Interviewer: The target is an ArnR1-like winged helix-turn-helix domain-containing protein from the TACK group.

Target sequence: MVDAMERRTRYDIYSDILETILRKGVSGITRISYGANLPVDRAKRAVAFLAERCLVKEEEYGGTRGYRLTARGGEFLQALKTVKKYLDSGLEE

Starting nanobody, numbered sequentially along the chain: QVQLVESGGGLVQAGGSLRLSCAASGSTISNYDMGWYRQAPGKQRELVAAIFSNGFILYADSVKGRFTLSRDNAKNTVYLQMNSLKPEDTAVYYCNVYSSRSYWGQGTQVTVSS

Predicted starting complex, target first:
């Protein structure tokens, strides 16, 4: 059994990844790993999941692989923020 | 090749308004992802507002309800209407256009005095 230590949910992780990408416009895996506080292998897996669902898209920039939010990814991030408001505070903003 | 010229920055009192413009030349911007970013002294650049090629618009939480992004395809220009300005909005504002690569303007200074 995992101890009752506070951990991010899967949706918290997706939100952190998408915000990291959005904040810079495009981000490679290393920056995503750092910005979302994830090991590189977990960041790669999470980004692959998001890409499979067309929430981010892979693009080359400066000779390296990067990721950018799609329009659907932007809508998804907004939806995640909305859900979090209901679950964390119980108050309308 | 896309060239971007920002304008409309300046000094304004808190509570005031400014309208930033980003005029593009060298390509039609109606099908591109576009946005405004800002960088305050000692801080990292951050997104202010973006409009995606499908028309969806996203705002940073700090500016929602105060700033409005719009696009005028006839003038090949995007606008950022900034209302209810606060001192923390002080920054250099950069226009960004993305197609196959990013294009950035030179920046326009916005200073909000208390």
């Amino acid at each position: 059994m995992v101890d009752a230590m506070e951990r991010r949910t899967r949706y918290d992780i997706y939100s952190d990844i998408l915000e990291t990408i959005l904040r810079k416009g495009v981000s490679g895996i290393t920056r995503i790993s750092y910005g979302a506080n994830l090991p590189v292998d977990r960041a790669k897996r999470a980004v692959a999941f998001l890409a499979e669902r067309c929430l981010v898209k892979e693009e080359e920039y400066g000779g390296t692989r990067g990721y950018r939010l799609t329009a659907r990814g932007g809508e998804f991030l907004q939806a995640l923020k909305t859900v979090k408001k209901y679950l964390d505070s119980g108050l309308e903003e | 090749q896309v060239q971007l010229v920002e304008s409309g920055g300046g000094l304004v009192q808190a509570g005031g308004s400014l309208r930033l413009s980003c005029a593009a030349s060298g390509s039609t911007i109606s099908n591109y992802d576009m946005g405004w970013y800002r960088q305050a002294p000692g801080k990292q650049r951050e997104l202010v507002a973006a409009i995606f090629s499908n028309g969806f618009i996203l705002y940073a939480d700090s500016v929602k309800g105060r700033f409005t992004l719009s696009r005028d395809n006839a003038k090949n220009t995007v606008y950022l209407q900034m209302n209810s300005l606060k001192p923390e909005d002080t920054a250099v504002y950069y226009c960004n256009v993305y197609s196959s690569r990013s294009y950035w303007g030179q920046g326009t200074q916005v200073t909000v005095s208390s």

Designer: Every structure and effect here is computed, with interfaces compared in prediction and nothing measured.

Interviewer: What does Y98L do in the nanobody's CDR3?

Designer: It gives a predicted gain and becomes the incumbent. Tyr98 lay against the target's Glu59 and Arg68, whereas leucine only grazes Val26 and Arg68. The binder's Phe52 adds contact with target Leu69, so the smaller side chain may let the nanobody seat better.

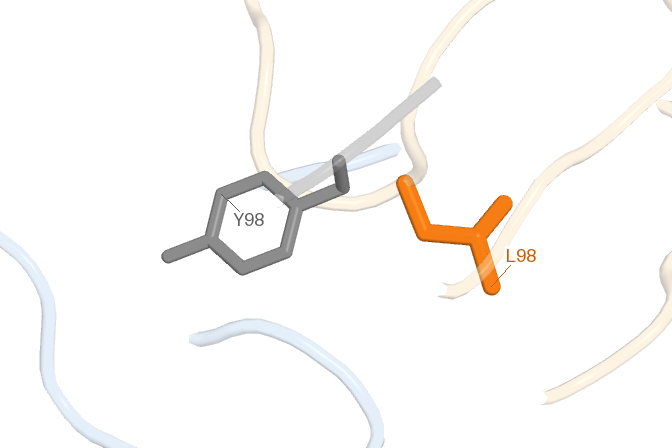
Y98L, with the old binder overlaid on the new pose and no target residue near enough to draw; close-ups show old side chains in gray, new ones in orange and target residues in blue. Throughout, dashed lines are the polar contacts of just the one model drawn; some don't hold up in repeat predictions, and the text doesn't count them.

Interviewer: And A50T+F52L, in CDR2?

Designer: That is a large predicted loss. Ala50 brushed the target's Leu22, and Phe52 covered Leu69, Thr70, Ala71 and Gly74. The mutant has no reliable placement, and this pair alone cannot tell us which mutation is responsible.

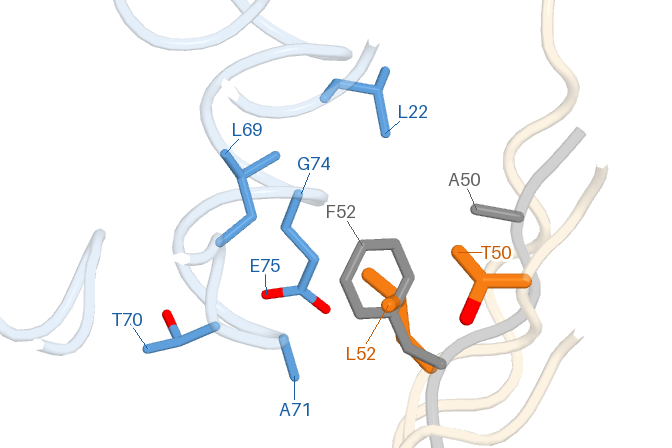
A50T+F52L, with target Leu22, Leu69, Thr70, Ala71, Gly74 and Glu75.

Interviewer: What about L98W?

Designer: It scores below the incumbent. Tryptophan presses on target Arg68, but the pose shifts. Although the binder's Tyr37 and Ser102 find new contacts, its Leu58 leaves target Gly74. As with tyrosine, a big ring here seems to hinder seating.

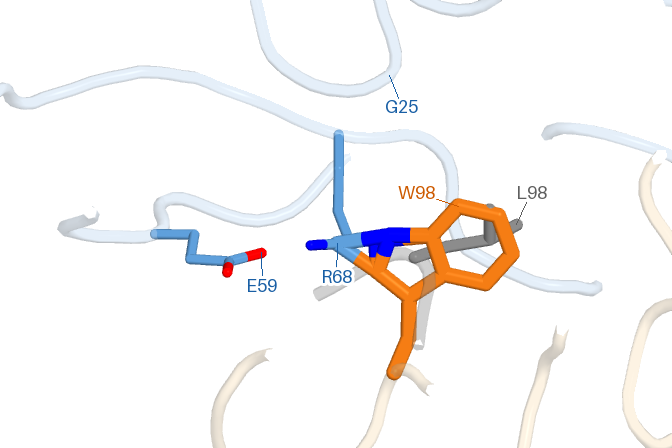
L98W, with the old binder overlaid on the new pose, near target Gly25, Glu59 and Arg68.

Interviewer: How does N54D fare in CDR2?

Designer: It comes out behind in the prediction. Asn54 hydrogen-bonded to the target's Glu75, while aspartate merely skims Ala71. Replacing the amide removes a donor and probably sets two negative charges against each other.

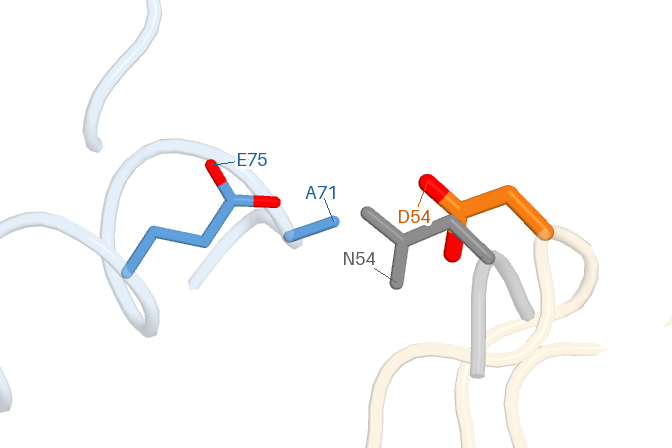
N54D, with target Ala71 and Glu75.

Interviewer: Next is S100Y+Y103V, in CDR3.

Designer: This mutant is predicted to bind more tightly, and both mutations carry forward. Ser100 hardly reached the target's Val26. Tyrosine lies across Val26 and the strand residues Glu59, Thr64, Arg65 and Gly66, hydrogen-bonding to Gly28's backbone and, through its own backbone, to Glu59. The binder's Ser99 also gains a bond to Glu59, and its Arg45 backbone one to target Lys24. Position 103 makes no lasting contact either way, so Tyr100 is the likelier contributor, though it isn't isolated.

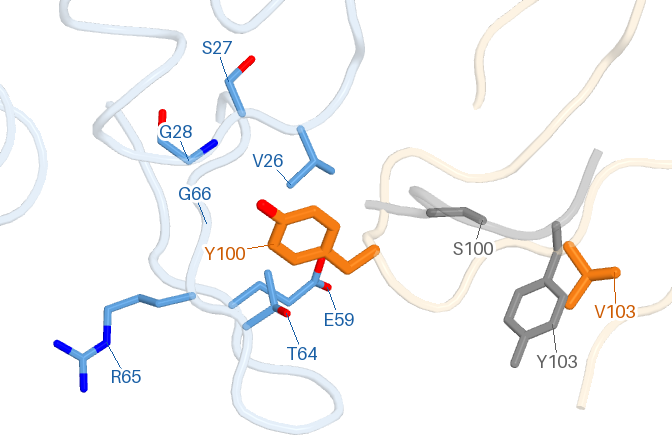
S100Y+Y103V, with target Val26, Gly28, Glu59, Thr64, Arg65 and Gly66.

Interviewer: What happens with F56R in CDR2?

Designer: It is predicted to be harmful. Phe56 rested on Gly74 and Glu75 of a target helix. Arginine forms a salt bridge with Glu75 but gives up Gly74. Glycine leaves a flat patch on a helix, and the charge pair apparently cannot replace a ring covering it.

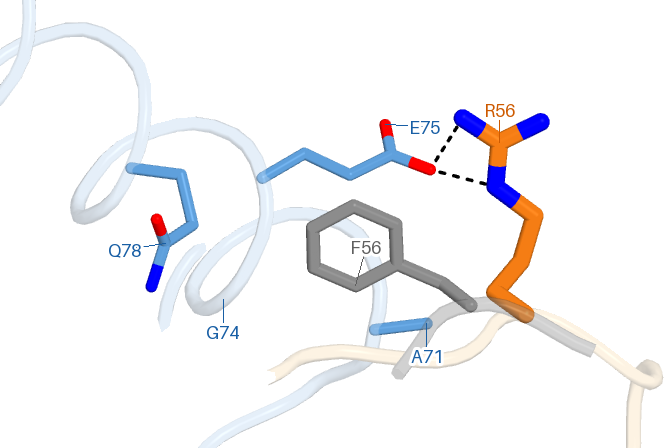
F56R, with target Ala71, Gly74, Glu75 and Gln78.

Interviewer: And D33R, in CDR1?

Designer: It falls far behind in the prediction. Asp33 formed a salt bridge with the target's Arg68, and the mutant cannot be placed with confidence. The reversal presumably turns attraction into repulsion.

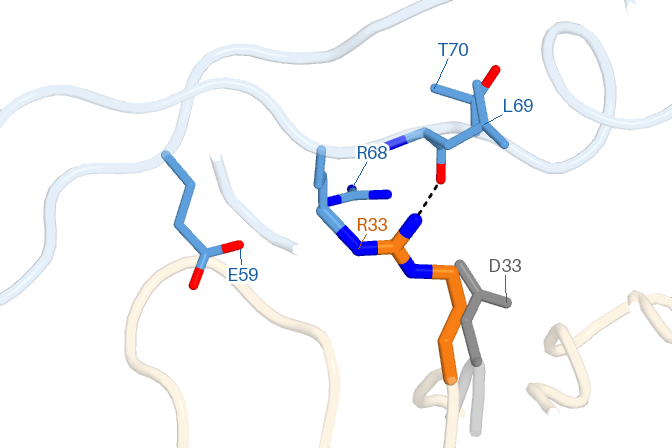
D33R, with target Glu59, Arg68, Leu69 and Thr70.

Interviewer: How about N54T+Y100S?

Designer: The pair is a predicted loss. Threonine grazes target Ala71 and Glu75, much as Asn54 does in the incumbent. Serine keeps only Glu59 from tyrosine's broad footprint, and the hydrogen bonds from the binder's Arg45 and Ser99 disappear. That points to position 100, without clearing N54T.

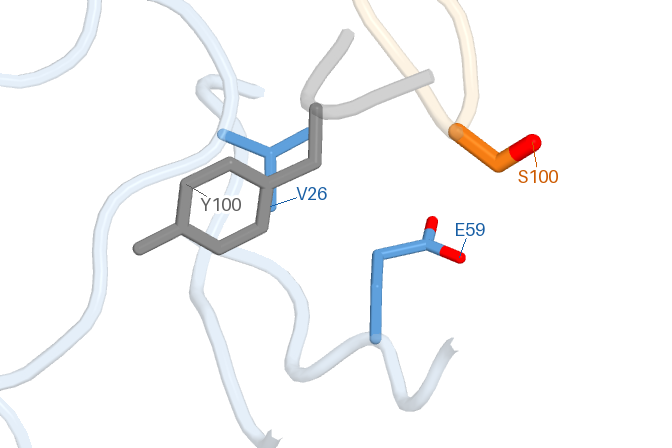
Y100S, with the old binder overlaid on the new pose, near target Val26 and Glu59.

Interviewer: What does L58V+L98G do?

Designer: It scores below the incumbent. In CDR2, Leu58 reached the target's Leu22, Gly74 and Gln78, and valine retains just Leu22. Glycine lacks Leu98's backbone hydrogen bond to target Arg68. The pose moves, and the binder's Asp33 trades Arg68 for Lys57 while its Asp61 loses a salt bridge with Lys81. Either truncation could be loosening the fit.

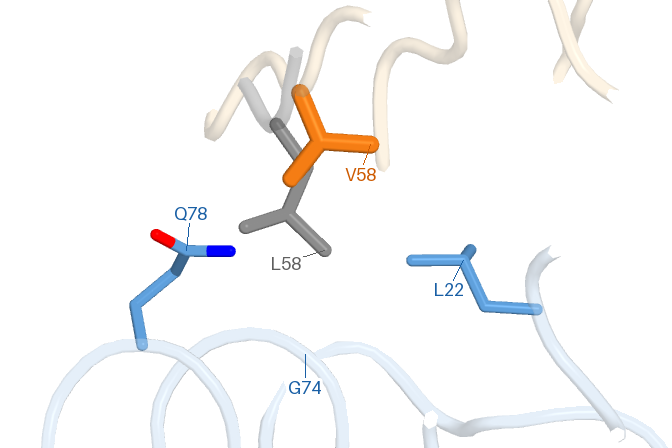
L58V, with target Leu22, Gly74 and Gln78.

Interviewer: And F56L+L58Y?

Designer: This mutant is predicted to bind more weakly. Leu56 keeps the target's Gly74 and Glu75 and adds Gln78. Tyr58 holds Leu22 and hydrogen-bonds to Glu19, but leaves Gly74 and Gln78. The binder's backbone gains a bond at Ile57 and loses one at Arg45. These exchanges don't clearly explain the result.

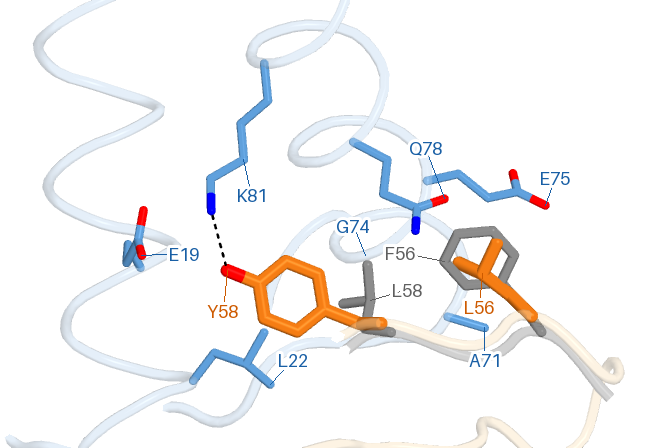
F56L+L58Y, with target Glu19, Leu22, Gly74, Glu75 and Gln78.

Interviewer: Back in CDR3, what about S99G+R101L?

Designer: The prediction puts it behind. Glycine cannot make Ser99's side-chain hydrogen bond to target Glu59, and leucine sits on Gly25 and Val26, whereas Arg101 lay on Tyr61. The binder's Tyr100 also loses its Val26 contact and its bond to Glu59. Together, the mutations seem to unsettle the loop.

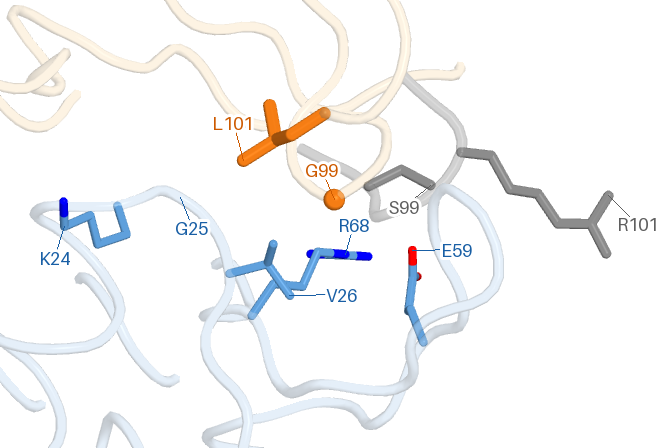
S99G+R101L, with the old binder overlaid on the new pose, near target Gly25, Val26, Glu59 and Arg68.

Interviewer: How does L98K compare?

Designer: It scores far below the incumbent, with no dependable pose. Leu98's backbone bonded to the target's Arg68, and lysine would bring a positive charge close to that arginine, a plausible source of repulsion.

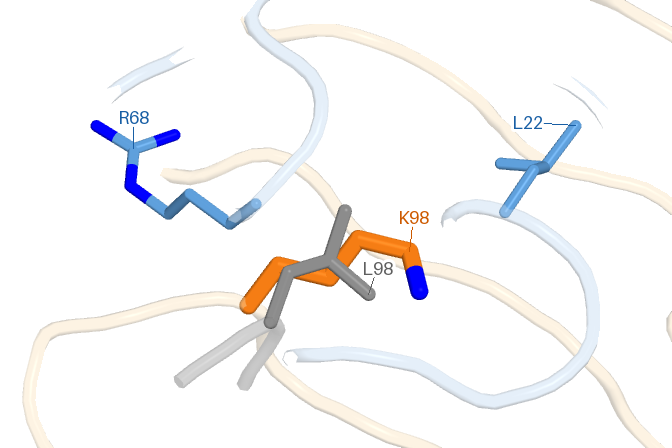
L98K, with target Leu22 and Arg68.

Interviewer: And L58A?

Designer: That is predicted to be harmful. Alanine only just reaches target Leu22 and abandons Gly74 and Gln78, and the binder's Arg45 loses its bond to Lys24. A methyl group looks too short to span this gap between helices.

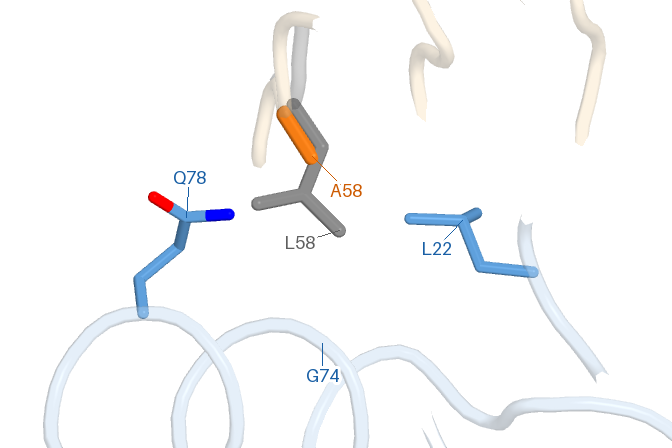
L58A, with target Leu22, Gly74 and Gln78.

Interviewer: What does F52L do by itself?

Designer: It brings a large predicted loss. Phe52 covered the target's Leu69, Thr70 and Ala71, and with leucine no convincing pose emerges. This mutation could therefore account for the A50T+F52L result. The patch seems to need a broad, flat side chain.

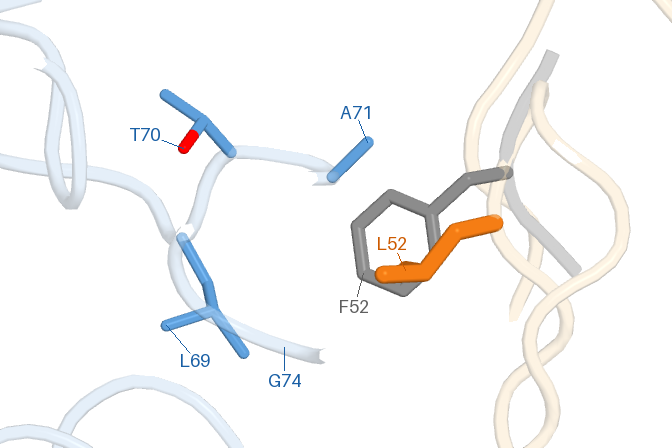
F52L, with target Leu69, Thr70, Ala71 and Gly74.

Interviewer: What about N54T+Y100N?

Designer: It is predicted to bind much more weakly. Thr54 just brushes target Ala71. Asn100 skims Val26 and Tyr61 without tyrosine's packing or hydrogen bonds, and the binder's Arg45 and Ser99 lose their bonds again. Since N54T is shared with the serine mutant, asparagine appears to be the poorer substitute at 100.

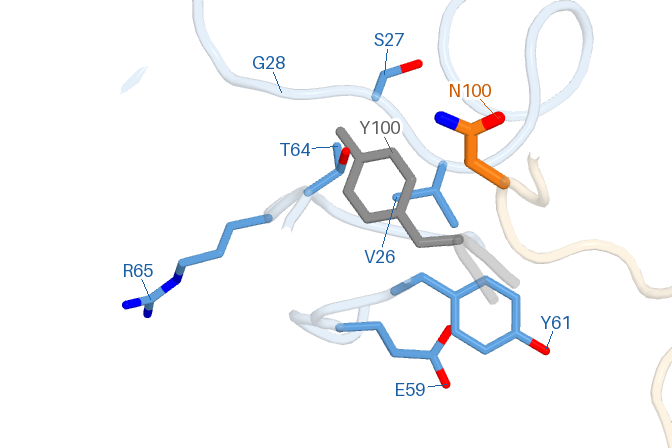
Y100N, with target Val26, Gly28, Glu59, Tyr61, Thr64 and Arg65.

Interviewer: And F52W?

Designer: It comes out far ahead in the prediction and becomes the incumbent. Tryptophan keeps the target's Leu69, Thr70 and Ala71, extends to Leu22 and Gly74, and hydrogen-bonds to the backbone at Leu69 and Thr70. The indole offers more surface and an NH donor that phenylalanine lacks, which probably explains the gain. In the framework, Tyr37 gains bonds to the backbone of target Leu22 and Gly25, while Gln44, Arg45 and Leu47 lose theirs to Lys24 and Arg23.

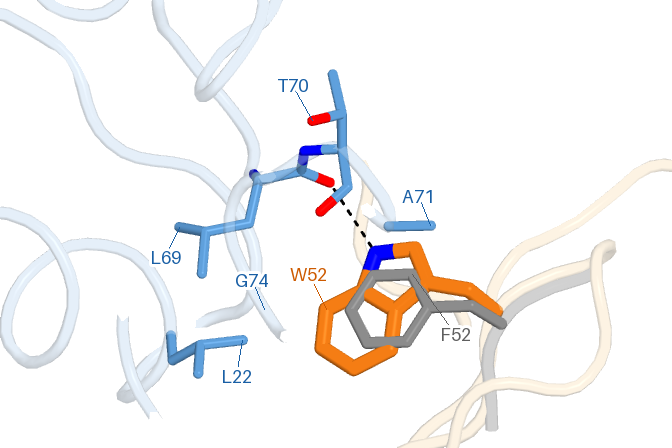
F52W, with target Leu22, Leu69, Thr70, Ala71 and Gly74.

Interviewer: How does S99V fare?

Designer: It is a large predicted loss. Valine has no hydroxyl to bond with target Glu59 and only grazes it and Val26. The binder's Tyr37 also loses its bond to Gly25. A small polar donor seems to suit this spot.

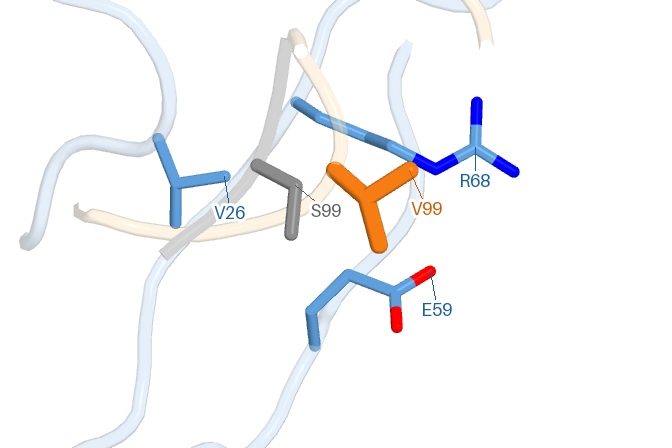
S99V, with target Val26, Glu59 and Arg68.

Interviewer: Which design is best overall?

Designer: The one carrying F52W+Y98L+S100Y+Y103V, which scores far above the start and has a confidently predicted interface.

Final sequence: QVQLVESGGGLVQAGGSLRLSCAASGSTISNYDMGWYRQAPGKQRELVAAIWSNGFILYADSVKGRFTLSRDNAKNTVYLQMNSLKPEDTAVYYCNVLSYRSVWGQGTQVTVSS

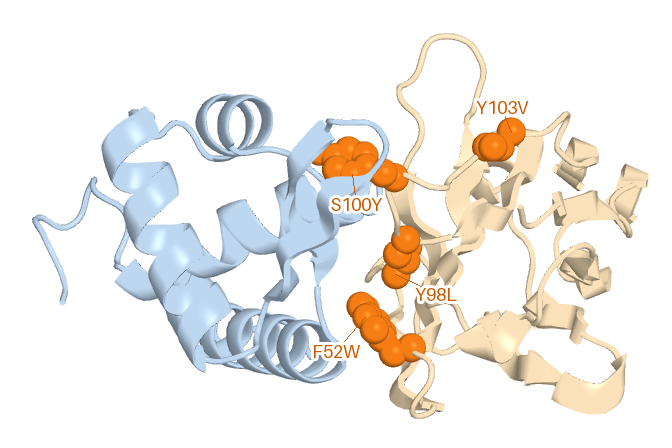
The final complex, with the target pale blue, the binder pale orange and side chains that differ from the start as orange spheres.

Interviewer: So what does this target want from a binder?

Designer: The predictions favor two aromatic anchors. One is tryptophan at binder position 52, covering target Leu22, Leu69, Thr70, Ala71 and Gly74 and bonding to the backbone. The other is tyrosine at 100, spread over Val26 and the strands around Glu59 and Arg65. Polar support comes from the binder's Asp33 pairing with target Arg68, Ser99 bonding to Glu59, and Tyr37 bonding to the backbone of Leu22 and Gly25. Among the residues tried, the binder does best with Phe56 and Leu58 against the helix bearing Gln78, and with a medium, uncharged leucine at 98.

The predictions disfavor positive charge at 33 or 98 near target Arg68, aspartate at 54 near Glu75, and arginine in place of the ring at 56. They also argue against large rings at 98, smaller side chains at 52, 58 or 100, and losing the hydroxyl at 99.